A nanobody against a Sphingobium acyl-CoA dehydrogenase family protein

A phenylalanine on a helix marked the site, with an isoleucine nearby and a glycine-rich loop beyond it. The target was an acyl-CoA dehydrogenase family protein from Sphingobium, possibly just one domain of it, and the binder was a nanobody. All structures and changes in binding came from computation, not experiment.

Target sequence: MASQPLSRDATTPSPPPPVSADLLDRITRQLAETAEHYDRSGEFPRANFDLLAREGLIGLTVPRDLGGRGAALSEAIRVLGAVAKGEPSTALILFMTYHYHATPARARNWPQSIYERLAREAVA

Starting nanobody: QVQLQESGGGLVQAGDSLRLSCTTSGSTSDIVNMGWFRQAPGEEREFGASIYDGGGTDYADSVKGRFTISRDNAKNTVYLQMNSLKAEDTAVYYCAAEDLETALFFGYFAYWGQGTQVTVSS

Residues were numbered sequentially along each chain, not by an antibody scheme. In the starting model, the binder's CDR3 loop laid Leu100 and Leu104 against that phenylalanine, target Phe49, while framework residues met the target loop around Leu66.

1. The first step put valine in place of Phe106 in CDR3, and the calculation disfavored it. The phenylalanine had only grazed target Tyr100, yet the variant could not be placed reliably on the target. So light a contact did not explain the loss.

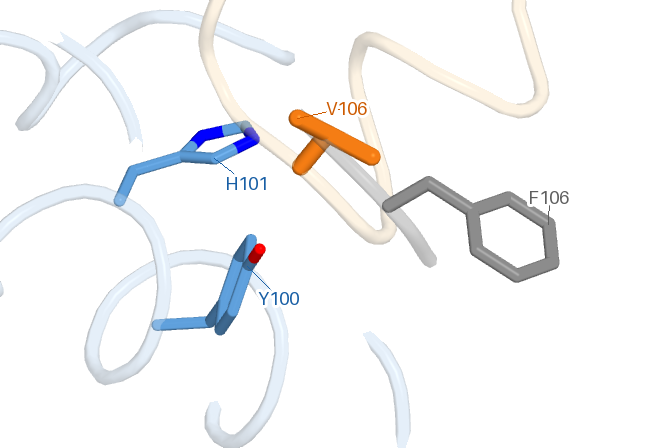
Valine in place of Phe106, overlaid on the earlier pose near target Tyr100 and His101, with the old side chain gray, the new one orange and target residues blue. In every panel, a dashed line is a polar contact in that particular model; the discussion ignores those that don't recur across predictions.

2. Arginine in place of Tyr52 in CDR2 was favored, giving a new best design so far. Like tyrosine, it rested against target Gly56, but it also hydrogen-bonded to the backbone of target Arg54. A long, flexible donor suits an exposed carbonyl, which may explain the gain. The pose shifted, however, and binder Asp53 and Gly54 lost their contacts with target Arg54, while binder Asp58 lost its salt bridge to target Arg64.

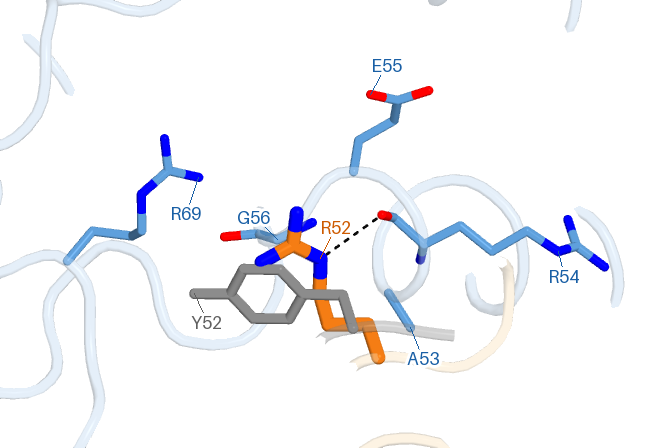
Arginine in place of Tyr52, beside target Arg54 and Gly56.

3. Glutamate in place of Val32, with tryptophan in place of both Arg52 and Leu100, was disfavored. In CDR1, Glu32 still met target Ala53. Trp100 spread over more of the target and hydrogen-bonded to its Asp50, while Trp52 reached target Arg69 but lacked arginine's backbone bond. That loss may have mattered, though three swaps and a shifted pose left the cause open.

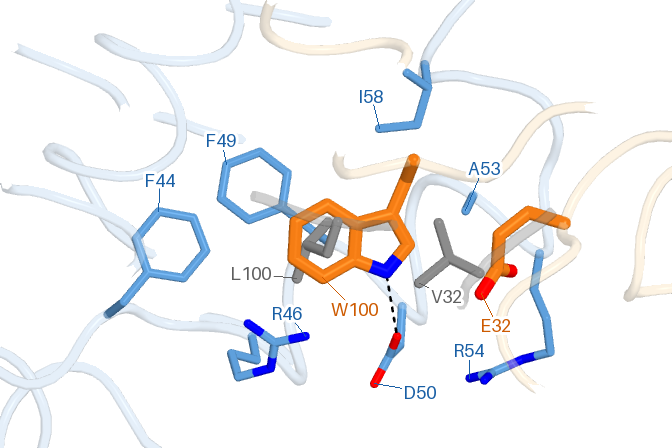
Tryptophan in place of Leu100 and glutamate in place of Val32, near target Phe49, Asp50 and Ala53.

4. This step combined tyrosine in place of Arg52, phenylalanine in place of Leu100 and glycine in place of Tyr108, and was strongly disfavored. No dependable pose emerged. Glycine had no side chain to replace Tyr108's packing against target Gly59 and Val62, and tyrosine undid the swap of step 2. Either could have contributed, as could the new ring at 100.

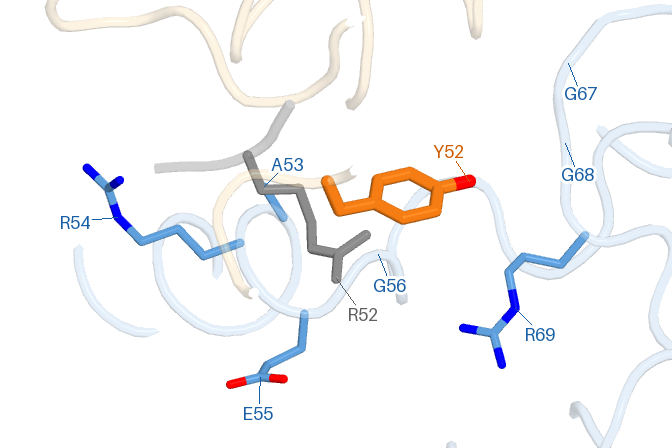
Tyrosine in place of Arg52, near target Arg54, Gly56 and Arg69.

5. Threonine in place of Phe106, glutamine in place of Gly107 and phenylalanine in place of Tyr108 were together favored, and all three CDR3 swaps were carried forward. Thr106 kept a backbone hydrogen bond to target Tyr100, and Gln107 found no lasting partner. Phe108 added target Ile58 and Gly67 to the contacts tyrosine had made. Elsewhere, binder Glu101 reached target Val123 and binder Phe105 reached target Leu118, so the loop as a whole may have settled better.

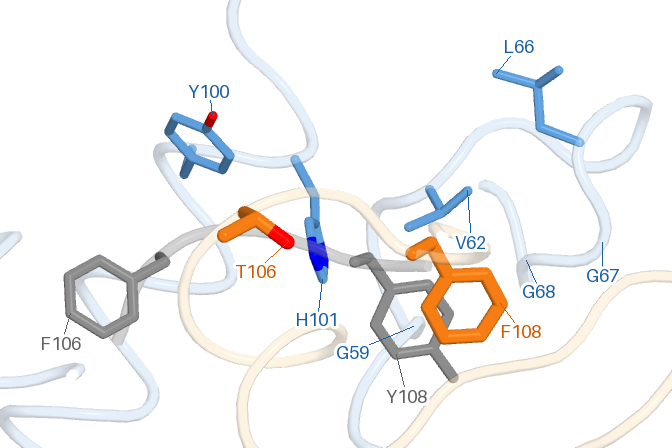
Phenylalanine in place of Tyr108 and threonine in place of Phe106, with target Val62, Gly67 and Tyr100.

6. With glutamine in place of both Arg52 and Phe108, and lysine in place of Glu101, the design was heavily disfavored. Its position on the target became uncertain. The swaps shortened a hydrogen-bond donor, reversed a charge and put a polar amide where a ring had met target Ile58 and Val62. Their effects could not be separated.

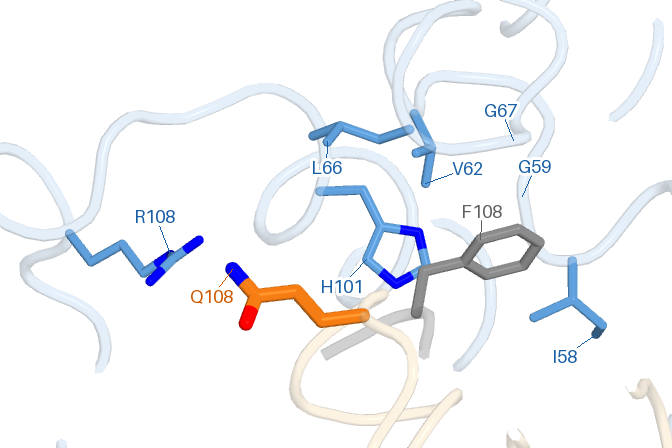
Glutamine in place of Phe108, overlaid on the earlier pose near target Ile58, Gly59 and Val62.

7. Glutamine in place of Leu104, a single swap, was strongly disfavored by the calculation. Leucine had nestled against target Phe49, Ile58 and Thr97, with backbone hydrogen bonds to target Thr97 and Tyr115. Glutamine kept only the Phe49 contact, and the binder moved. This largely nonpolar patch probably could not repay an amide for the water it had to shed.

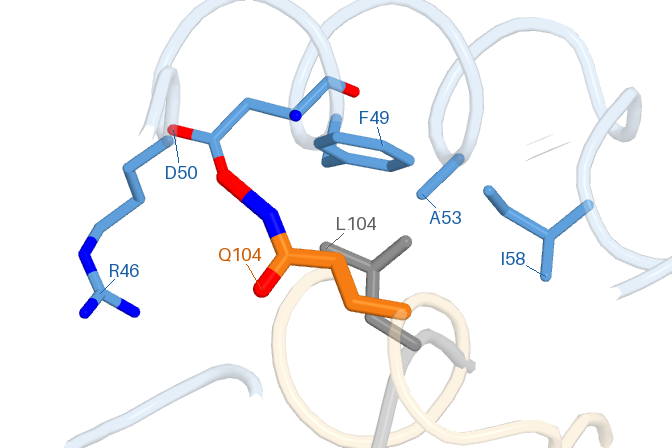
Glutamine in place of Leu104, near target Phe49 and Ile58, with the old binder overlaid on the new pose.

8. Tyrosine in place of Phe108 was neither favored nor disfavored, so phenylalanine stayed. The restored tyrosine touched target Gly59 and Val62 but no longer Ile58 or Gly67. This reversal isolated one swap from step 5 and suggested that the gain there owed more to position 106, 107 or both.

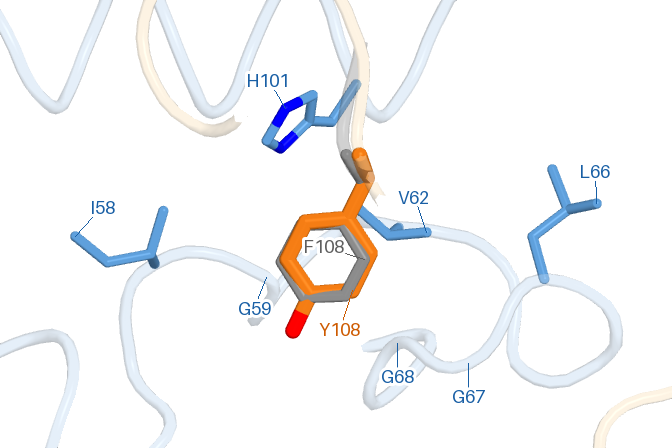
Tyrosine in place of Phe108, beside target Gly59 and Val62.

9. Next came leucine in place of Val32, isoleucine in place of Leu104 and methionine in place of Phe108, a set the calculation sharply disfavored. Leu32 stayed on target Ala53. Ile104 kept target Phe49 and gained Phe44 but lost Ile58, while Met108 lost target Ile58 and Gly59. Binder Arg52 also lost its backbone bond. All three side chains remained hydrophobic, so shape seemed to matter as well.

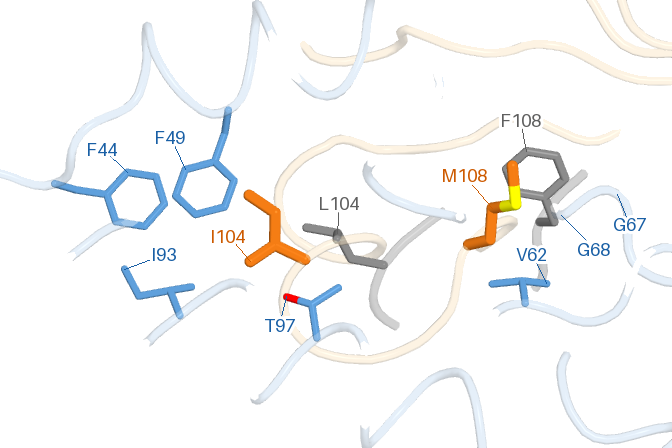
Methionine in place of Phe108 and isoleucine in place of Leu104, with target Phe44, Phe49 and Val62.

10. Tyrosine in place of Phe105 was disfavored by a wide margin. The phenylalanine had sat among target Ile93, Tyr115, Leu118, Ala119 and Ala122, whereas the variant had no trustworthy pose. Only a hydroxyl had been added, and these mostly nonpolar surroundings may have offered it neither room nor a partner.

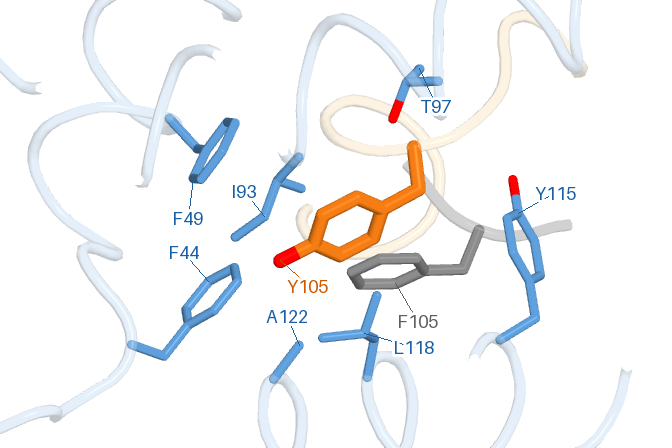
Tyrosine in place of Phe105, overlaid on the earlier pose among target Ile93, Tyr115 and Leu118.

11. Glutamate in place of Asp30 in CDR1 left the calculation indifferent, and aspartate was retained. Both formed a salt bridge with target Arg46, which apparently accommodated either length of acid.

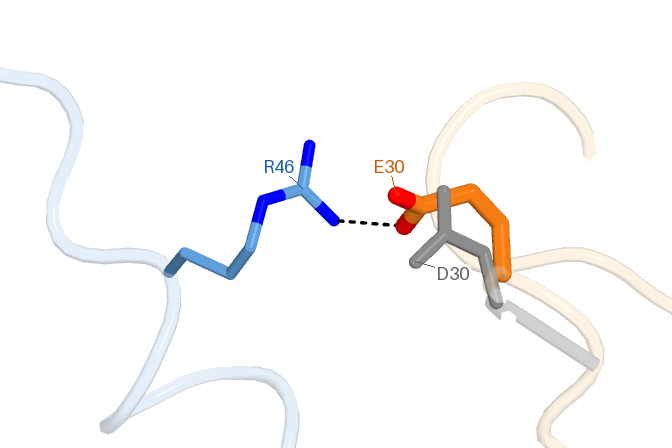
Glutamate in place of Asp30, beside target Arg46, with the old binder overlaid on the new pose.

12. Tryptophan in place of Leu100, now alone, came out about level with the best design so far and was not kept. Beyond leucine's contacts with target Arg46 and Phe49, it reached Phe44 and Ala53 and hydrogen-bonded to Asp50. Meanwhile binder Arg52 lost its backbone bond and binder Phe105 left target Ile93. Gains and losses may have cancelled.

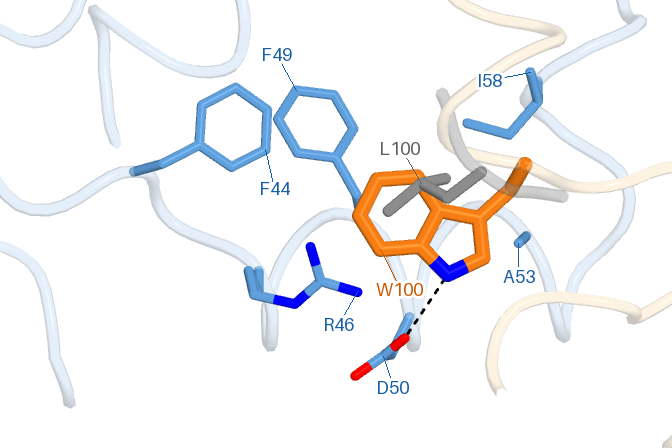
Tryptophan in place of Leu100, near target Arg46, Phe49 and Asp50.

13. Glutamate in place of Asp30, joined by tryptophan in place of both Glu101 and Leu104, was strongly disfavored. The model found no convincing arrangement. Since Glu30 alone had been neutral, suspicion fell on the tryptophans, and an indole may have been too bulky for leucine's place against target Phe49 and Ile58.

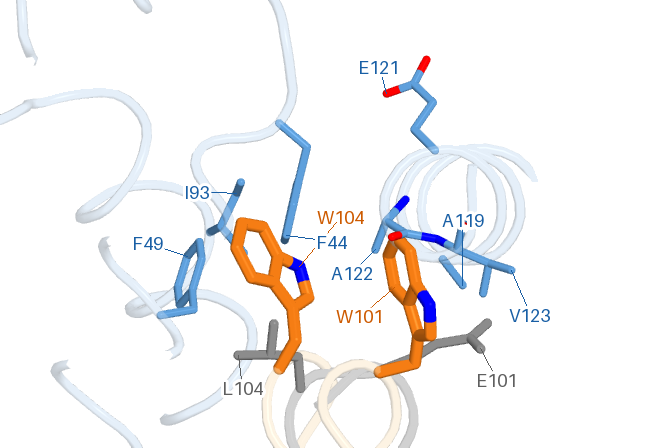
Tryptophan in place of Leu104 and Glu101, overlaid on the earlier pose near target Phe49, Ile93 and Val123.

14. Serine in place of Val32 made little difference to the calculation, and valine remained. The smaller serine merely brushed target Ala53, which suggested that valine's closer packing there contributed little.

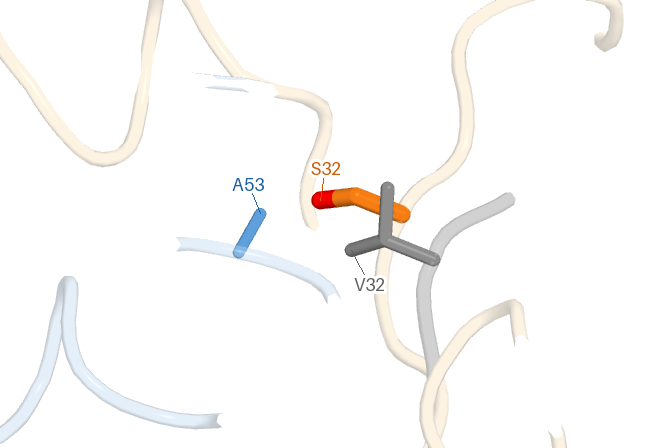
Serine in place of Val32, beside target Ala53.

15. Asparagine in place of Asp58 in CDR2 was favored and entered the best design so far. The aspartate had been without a stable partner, whereas asparagine hydrogen-bonded to the backbone of target Gly67. An amide can donate to a carbonyl as a carboxylate cannot, a plausible reason for the gain. Binder Phe47 also gained contact with target Leu66, although binder Glu101 and Phe108 lost target Val123 and Gly67, respectively.

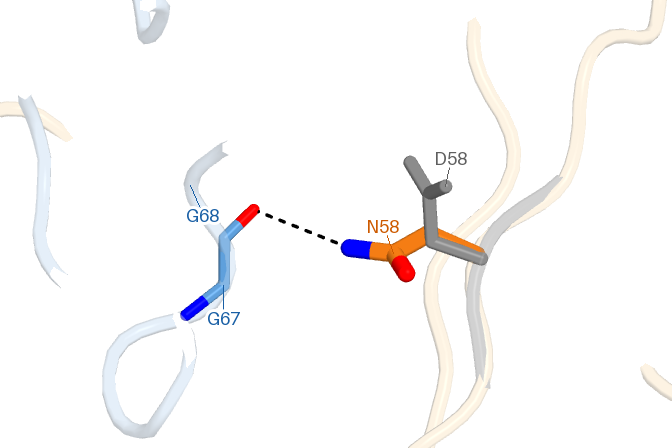
Asparagine in place of Asp58, near target Gly67 and Gly68, with the old binder overlaid on the new pose.

16. Serine in place of Phe108 was disfavored. The ring had covered target Ile58, Gly59 and Val62, while serine only skimmed target Val62 and Leu66. It was probably too small and polar for that surface.

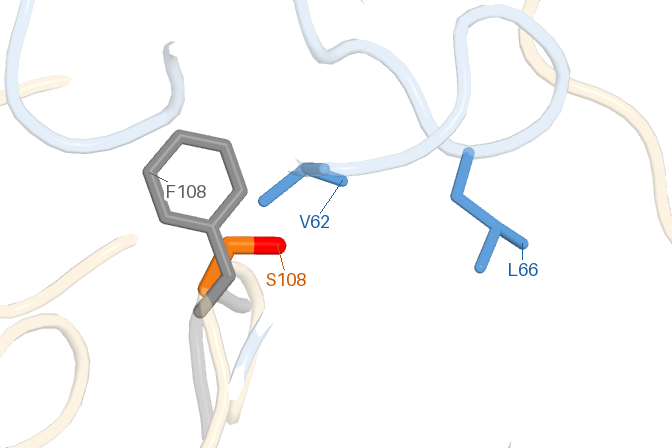
Serine in place of Phe108, near target Val62 and Leu66, with the old binder overlaid on the new pose.

The best design overall came from step 15 and carried Arg52, Asn58, Thr106, Gln107 and Phe108. The calculation strongly favored it over the start and modelled its interface with confidence.

Final nanobody: QVQLQESGGGLVQAGDSLRLSCTTSGSTSDIVNMGWFRQAPGEEREFGASIRDGGGTNYADSVKGRFTISRDNAKNTVYLQMNSLKAEDTAVYYCAAEDLETALFTQFFAYWGQGTQVTVSS

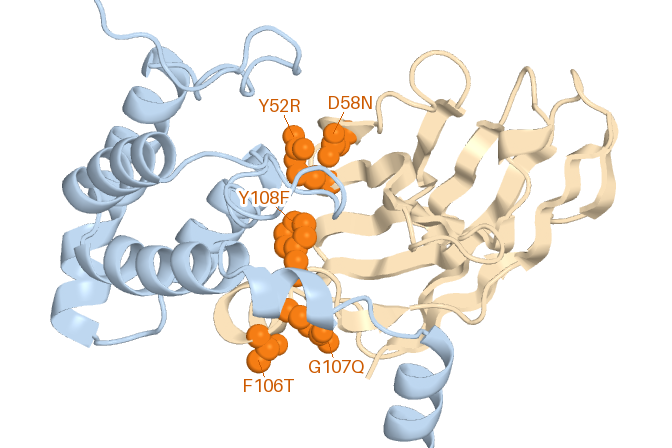
The final complex, with the target pale blue, the binder pale orange and side chains that differ from the start as orange spheres.

The predictions favored a closely fitted hydrophobic core in the binder's CDR3: leucine at 104 against target Phe49 and Ile58, phenylalanine at 105 against target Ile93, and phenylalanine or tyrosine at 108 over target Gly59 and Val62. Thr106 and Gln107 were supported only in combination. In CDR2, they favored hydrogen-bond donors facing the target's backbone, with arginine at 52 for target Arg54 and asparagine at 58 for target Gly67.

Other binder positions allowed a choice: either acid at 30, valine or serine at 32, and leucine or tryptophan at 100. The swaps to avoid, each of which lowered predicted binding on its own, were glutamine at 104, tyrosine at 105, valine at 106 and serine at 108. Above all, the predictions favored keeping polar groups out of positions 104 and 105.